Designing a minibinder against EntD

How do you grip a surface where arginines, carboxylates and aromatic rings sit side by side? Charged groups give up water reluctantly, while greasy ones need close cover. That is the problem posed by this site on EntD, a 4'-phosphopantetheinyl transferase of siderophore biosynthesis from Actinomycetes. Every structure and binding effect here is computed, not measured.

The target: MPPPLAVVESFGDPEQPPPLFPEEERAIARAVDGRRREFTTVRHCARQALAALGGPAVPLLPGERGAPGWPDGFLGSMTHCRGYRAAAVARVGEVVGVGIDAEPDEPLRDREVLRLIALPEEREMLARLDATHPGVSWERLLFSAKESVYKVWFPLTRKWLDFEEARLVIDPEGRTFEAELLVPGPVVDGAKIQNFSGRWTSGKGLLVTSISLFPGLPE

The 86-residue starting binder: MRVTVERDGDGYLVVRVYDDDGNEVMSMKFDIEDIDIDDIVAALKSVSNNDARKEAFEKFLEEISGYDDDPSAERIFRAFIKRYER

Here is the predicted structure of the unmutated complex.
Amino acid sequence: MPPPLAVVESFGDPEQPPPLFPEEERAIARAVDGRRREFTTVRHCARQALAALGGPAVPLLPGERGAPGWPDGFLGSMTHCRGYRAAAVARVGEVVGVGIDAEPDEPLRDREVLRLIALPEEREMLARLDATHPGVSWERLLFSAKESVYKVWFPLTRKWLDFEEARLVIDPEGRTFEAELLVPGPVVDGAKIQNFSGRWTSGKGLLVTSISLFPGLPE
Amino acid sequence: MRVTVERDGDGYLVVRVYDDDGNEVMSMKFDIEDIDIDDIVAALKSVSNNDARKEAFEKFLEEISGYDDDPSAERIFRAFIKRYER
Repeated sequence: MPPPLAVVESFGDPEQPPPLFPEEERAIARAVDGRRREFTTVRHCARQALAALGGPAVPLLPGERGAPGWPDGFLGSMTHCRGYRAAAVARVGEVVGVGIDAEPDEPLRDREVLRLIALPEEREMLARLDATHPGVSWERLLFSAKESVYKVWFPLTRKWLDFEEARLVIDPEGRTFEAELLVPGPVVDGAKIQNFSGRWTSGKGLLVTSISLFPGLPE
Repeated sequence: MRVTVERDGDGYLVVRVYDDDGNEVMSMKFDIEDIDIDDIVAALKSVSNNDARKEAFEKFLEEISGYDDDPSAERIFRAFIKRYER
């Protein structure tokens, strides 16, 4: 039985980049070389993930607010950071939404960033995590988790979401997080979803967060 | 107001904004392999007003548009603008 979700990652860009579709070439015709390599590698990861699920080899064009166009019957999320590219793809119906985000496992250099992304209670949580579980850049993890929340949120609502409109709790031992939406959540099959559950990992100088949103519980 | 986007010799993408008199009023410098949210905030702090920030950032997004799957830059930008509006 095929898995409902496929994830493909790359630790760098290949020396011989795989070709892009003509539509993709046009979309990045003005891109500088670094962005071109990144775009190409991420699309290659996404096409490999699609193939693993029996999906088509098709152009993956940029869309509104970072929501790329996935082929009918599929949804997914793409991410990149220094030395890392990844795509997660799922079949619609088995998964309702997917969000992934990667960040360097490094402290934020500017305290202003923390004030932009974190609620007061989240800053208190980060201070506790720094004291009890040193060795992870918890402020970067929070940012990454909020990016994963947005990546699930936007395809379902087509609305903007500010950092302050989600409140997160991070479990350092379970390697999970819970996100509460502080605005009305997306409605899927008549049910409003107000919370997203996610997972996180750290390693190789990276932090990766993910959310896979599944259909409601069976009776 | 005019915007330029160019690579420097050290592998950075440099976005500059000039006023009508040709004075540089903002610059943003990004490692094309690694655009970090810290760098975005630092660049936004180097410009003194939100109207200039908005125009410069729109031009930046246009120059990198066509490959976004990553909303981080716009999300940080909007949070910054919102926090510093009066």

Each trial makes substitutions in the incumbent, the best binder so far, and is judged against it.

Trial 1 is Glu33Trp, in a binder loop where the glutamate forms a salt bridge with target Arg37. Quick sanity check on the prediction: gain, loss, or wash?

Result: a wash. The tryptophan rests against target Gly34 instead. Either the bridge is worth little or the new packing compensates.

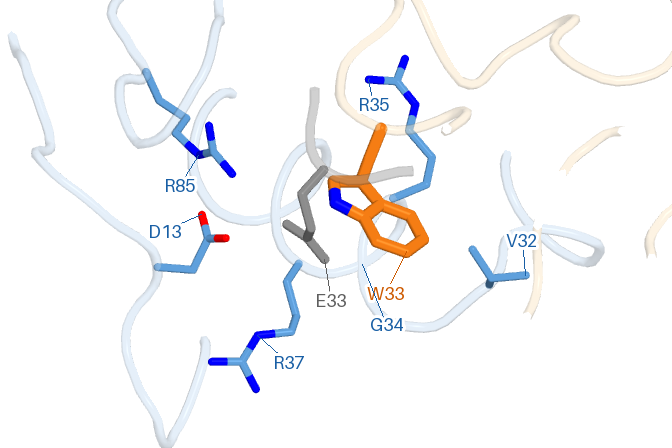
Glu33Trp near target Gly34 and Arg37, with the old side chain gray, the new one orange and target residues blue. Throughout, dashed lines are the polar contacts of just the one model drawn; the text counts only contacts that most of the models share.

Trial 2 combines Glu33Lys, Asp34Ser, Pro71Met and Arg75Trp. Binder Glu33 and Asp34 pair with target Arg37 and Arg82, respectively. In the binder's third helix, Pro71 lies against target Tyr150 and Lys151, while Arg75 bridges to target Glu147 and hydrogen-bonds to the backbone of target Lys146 and Leu161. Does predicted affinity go up or down?

Result: far down. The methionine reaches target Phe154 and the tryptophan sits among aromatics, but the replaced residues' salt bridges vanish. Lost charge pairing is a plausible cause, though no substitution can be singled out.

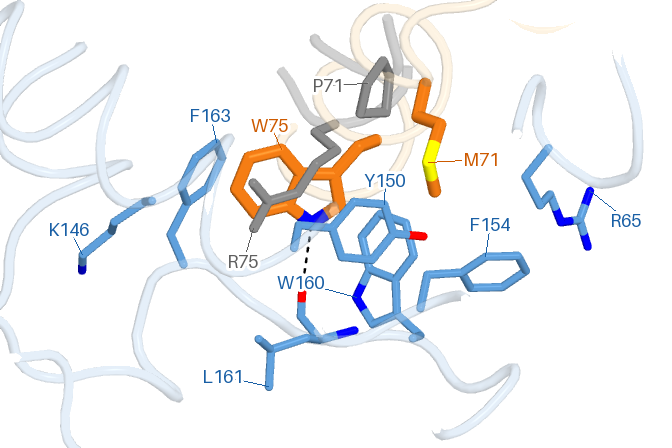
Arg75Trp and Pro71Met among target Tyr150, Phe154, Trp160 and Phe163.

Trial 3 makes Asp68Lys and Lys82Arg. The binder's loop aspartate only grazes the target, while its helical lysine pairs with target Asp162 and Glu164. Does this improve modelled binding, or is it a liability?

Result: neither; it's neutral. The new lysine remains peripheral and the arginine keeps the same acidic partners, suggesting either cation serves there.

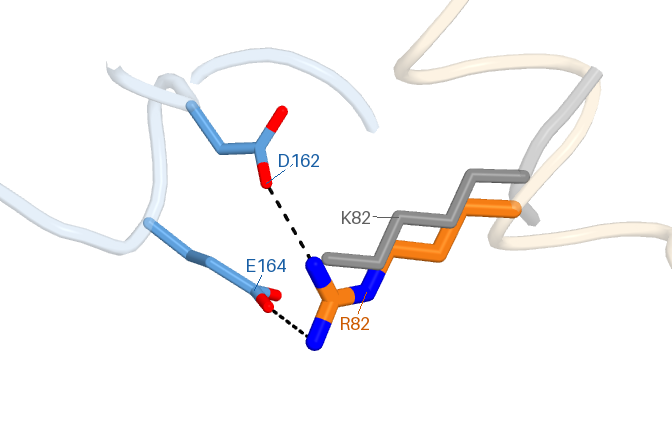
Lys82Arg beside target Asp162 and Glu164.

Trial 4, Asp69Ile, replaces a loop residue that bridges to target Arg43. Is it predicted to harm or help the complex?

Result: harmful, so the incumbent stays. The isoleucine only brushes target Gly66, and binder Asp68 takes over the bridge. A greasy side chain probably earns little in this polar spot.

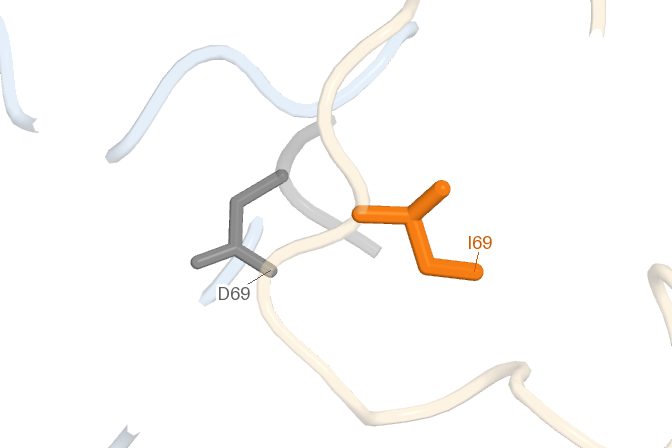
Asp69Ile, with the old binder laid onto the new pose and no target residue close enough to draw.

Trial 5 makes Ser65Val and Gly66Lys in the same loop, where the old residues skim the target around Ala27. Could you tell me whether computed affinity improves?

Result: no, it drops. Neither newcomer finds a steady partner. The contacts explain little, though the loop may need glycine's flexibility.

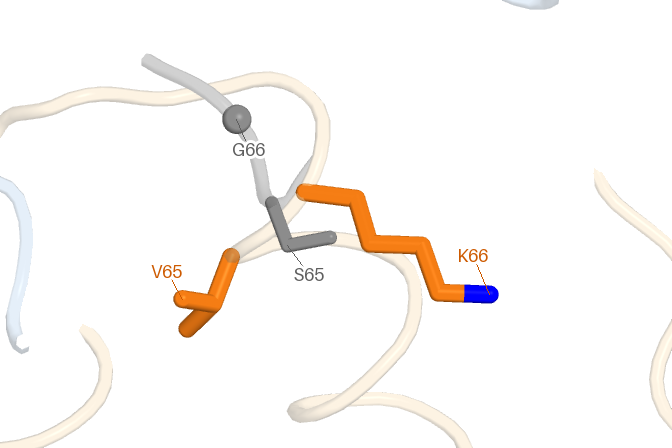
Gly66Lys and Ser65Val, with the old binder laid onto the new pose and no target residue close enough to draw.

Trial 6, Glu33Arg, reverses the charge facing target Arg37. In predicted binding, is this an improvement or a regression?

Result: it performs on par, and is not kept. Like tryptophan, arginine settles against target Gly34, so the glutamate's bridge seems dispensable.

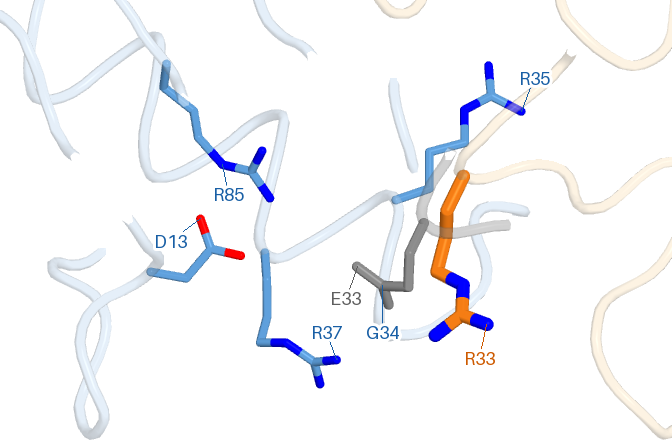
Glu33Arg near target Gly34, Arg35 and Arg37.

Trial 7 is Gly11Asp, at a loop position with no steady target contact. Is the computed effect a gain, a loss, or a wash?

Result: a gain, and this becomes the incumbent. The aspartate forms a salt bridge with target Arg37, and binder Asp10 now leans on target Asp33. Although binder Glu63 loses its bridge to target Arg30, anchoring an idle loop apparently matters more.

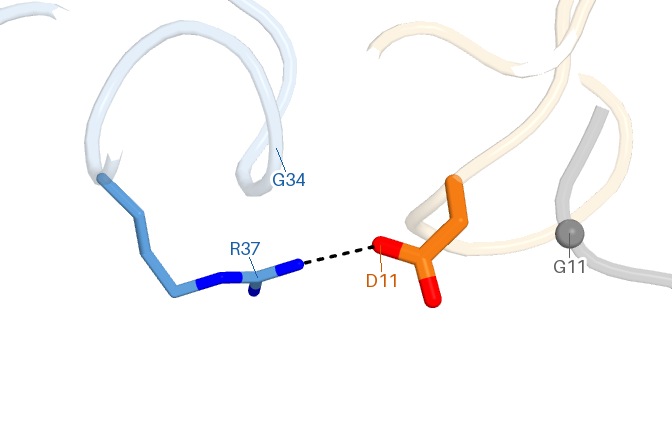
Gly11Asp beside target Gly34 and Arg37.

Trial 8 combines Pro71Gly and Arg78Asn. The proline nestles against target Tyr150 and Lys151; the arginine lies on target Trp160, near the like charge of target Arg65. Do they push predicted affinity up or down?

Result: down. Asparagine keeps the tryptophan contact without the repulsion, but glycine gives up the proline's packing, and binder Asp11 loses its bridge. The missing ring may be responsible, though it is not tested alone.

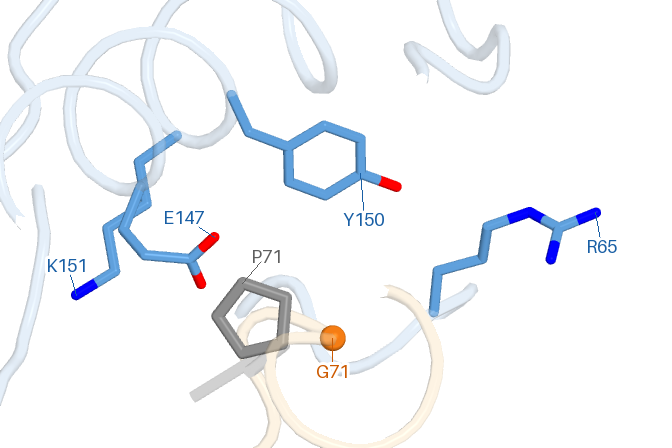
Pro71Gly near target Arg65, Tyr150 and Lys151.

Trial 9, Asp10Glu, lengthens a loop acid that touches target Asp33. Is that a modelled improvement or a liability?

Result: neither, and the incumbent stands. Glutamate makes the same contact with the same charge mismatch, so the extra reach seems to buy nothing here.

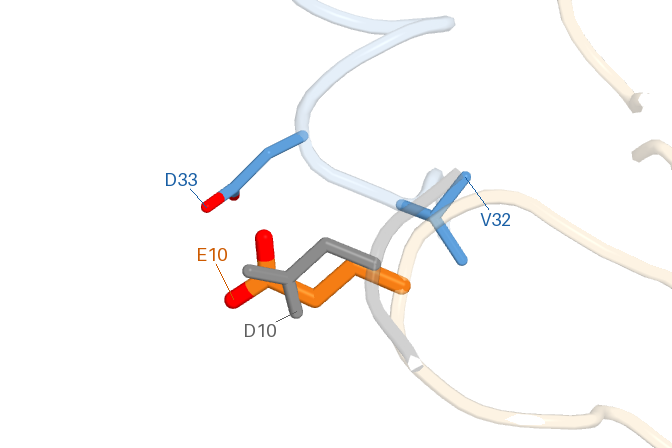
Asp10Glu beside target Val32 and Asp33.

Trial 10 brings Arg7Ser, Asp68Pro, Arg78His and Lys82Arg. Binder Arg7, on the first strand, touches target Val32 and hydrogen-bonds to the backbone of target Arg30. Binder Asp68 is peripheral, Arg78 lies on target Trp160, and Lys82 pairs with target acids. Is the set predicted to be harmful or helpful?

Result: harmful. Positions 78 and 82 keep their packing and pairing, while the proline hardly reaches the target. Serine loses the backbone hydrogen bond, a possible cause, although proline could also strain its loop.

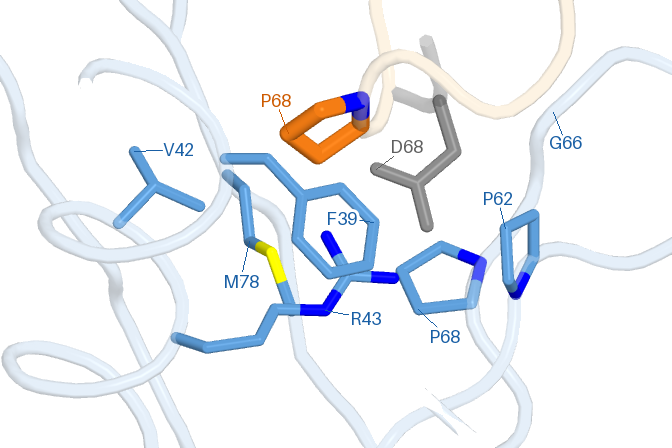
Asp68Pro near target Phe39, Arg43 and Gly66.

Trial 11 makes Glu62Asp and Arg75Ile. The glutamate, in the second helix, has no steady partner. The arginine engages target Glu147 and nearby backbone while lying against target Tyr150, Trp160 and Phe163. Does predicted affinity improve?

Result: no, it falls sharply. The aspartate just grazes target Arg30. Isoleucine retains the aromatic contacts but cannot make the polar ones, which is the likelier cause.

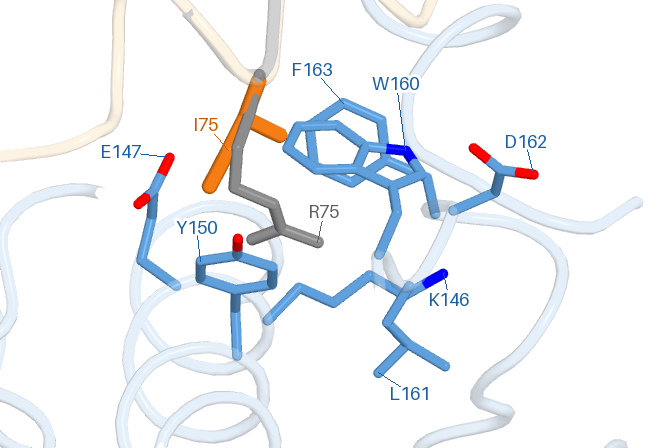
Arg75Ile among target Glu147, Tyr150, Trp160 and Phe163.

Trial 12 pairs Asp38Ser with Ile64Leu. The aspartate, in the first helix, bridges to target Arg109 and Arg140; the isoleucine, in the second, brushes target Arg35. Is the variant a computed improvement or a regression?

Result: an improvement, and both substitutions carry forward. Serine gives up the bridges but keeps a hydrogen bond to the backbone of target Arg109, while leucine remains marginal. The contacts don't explain the gain, though thinning a crowded run of binder acids might help.

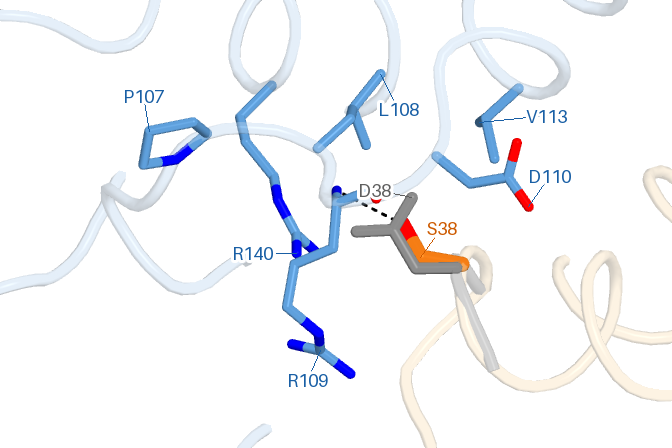
Asp38Ser near target Arg109, Asp110 and Arg140.

Trial 13 combines Asp10Glu, Ile32Ser, Ile37Val and Tyr67Pro. In the binder's loops, Asp10 touches target Asp33, Ile32 touches target Val32 and Arg35, and Tyr67 also meets that arginine. Helical Ile37 contacts target Leu108, Val113 and Phe143. What is the prediction: gain, loss, or wash?

Result: a gain, giving a new incumbent with all four. Glutamate now bridges to target Arg37 and makes backbone hydrogen bonds with target Asp33 and Gly34. Serine makes little contact, valine keeps target Phe143, and proline meets target Arg65 and Gly66. Smaller side chains may let the loops settle closer. Asp10Glu alone was neutral earlier, so it cannot simply take the credit.

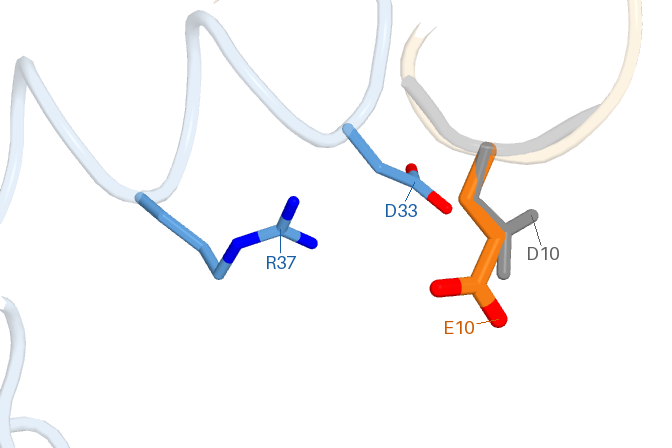
Asp10Glu beside target Asp33 and Arg37.

Trial 14 makes Arg7Met, Val37Leu, Leu64Trp and Gly66Trp. The arginine hydrogen-bonds to the backbone of target Arg30, the valine touches target Phe143, and the leucine and glycine use their backbones to hydrogen-bond with target Arg35. Does modelled affinity move up or down?

Result: a long way down. The new leucine adds contact with target Val113, but those hydrogen bonds disappear, as does binder Asp11's bridge. Bulky tryptophans may dislodge the loop, though the blame cannot be apportioned.

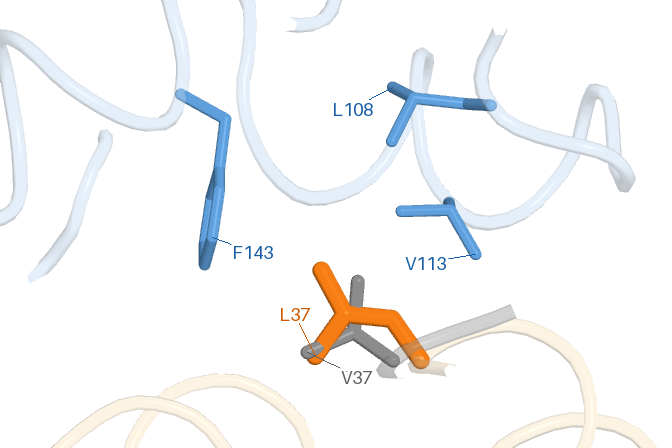
Val37Leu among target Leu108, Val113 and Phe143.

Trial 15 tests Arg75Trp alone, replacing the arginine that pairs with target Glu147 amid aromatic rings. Does it improve predicted binding, or is it a liability?

Result: it's a liability. Tryptophan packs more widely and keeps the hydrogen bond to target Leu161, but loses the salt bridge and the bond to target Lys146. Together with the isoleucine variant, this suggests that packing cannot replace arginine's charged tip.

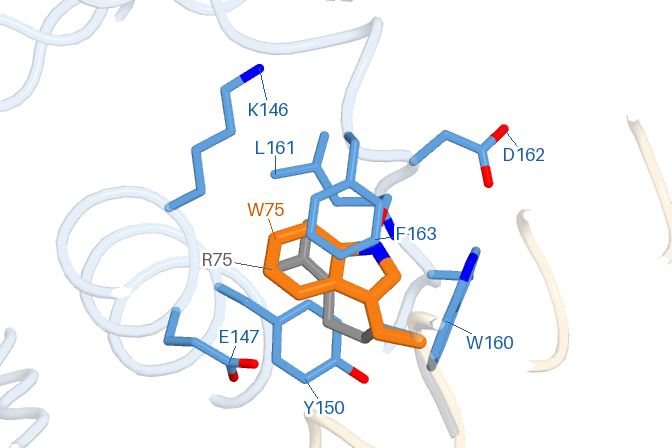
Arg75Trp among target Lys146, Glu147, Tyr150, Trp160 and Phe163.

The best design comes from trial 13 and carries Asp10Glu, Gly11Asp, Ile32Ser, Ile37Val, Asp38Ser, Ile64Leu and Tyr67Pro. It is predicted to bind far better than the start, with a confidently modelled interface.

Its sequence: MRVTVERDGEDYLVVRVYDDDGNEVMSMKFDSEDIDVSDIVAALKSVSNNDARKEAFEKFLEELSGPDDDPSAERIFRAFIKRYER

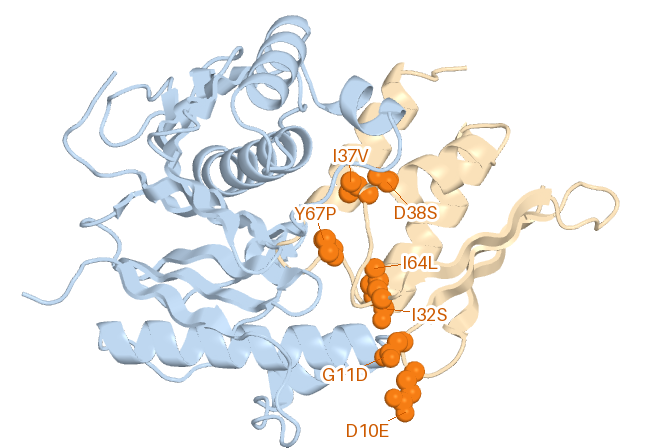
The final complex, with the target pale blue, the binder pale orange and side chains that differ from the start as orange spheres.

So what does EntD want? The predictions favor a binder helix with arginine at 75, reaching target Glu147 through an aromatic pocket, and either lysine or arginine at 82 for target Asp162 and Glu164. Binder Pro71 covers target Tyr150, while Val37, Ile76, Ala79 and Phe80 cover the hydrophobic patch of target Leu116, Phe143 and Phe163, though none of these is tested alone.

Around that core, they favor acids at binder 11 and, less certainly, 10, facing target Arg37, with Arg7 and Asp69 retained. Binder 33 is tolerant, and smaller residues at 32, 37, 38 and 67 do well in combination. The changes to avoid are trading polar anchors at 69 or 75 for hydrophobic side chains and, more tentatively, adding bulk at binder Gly66.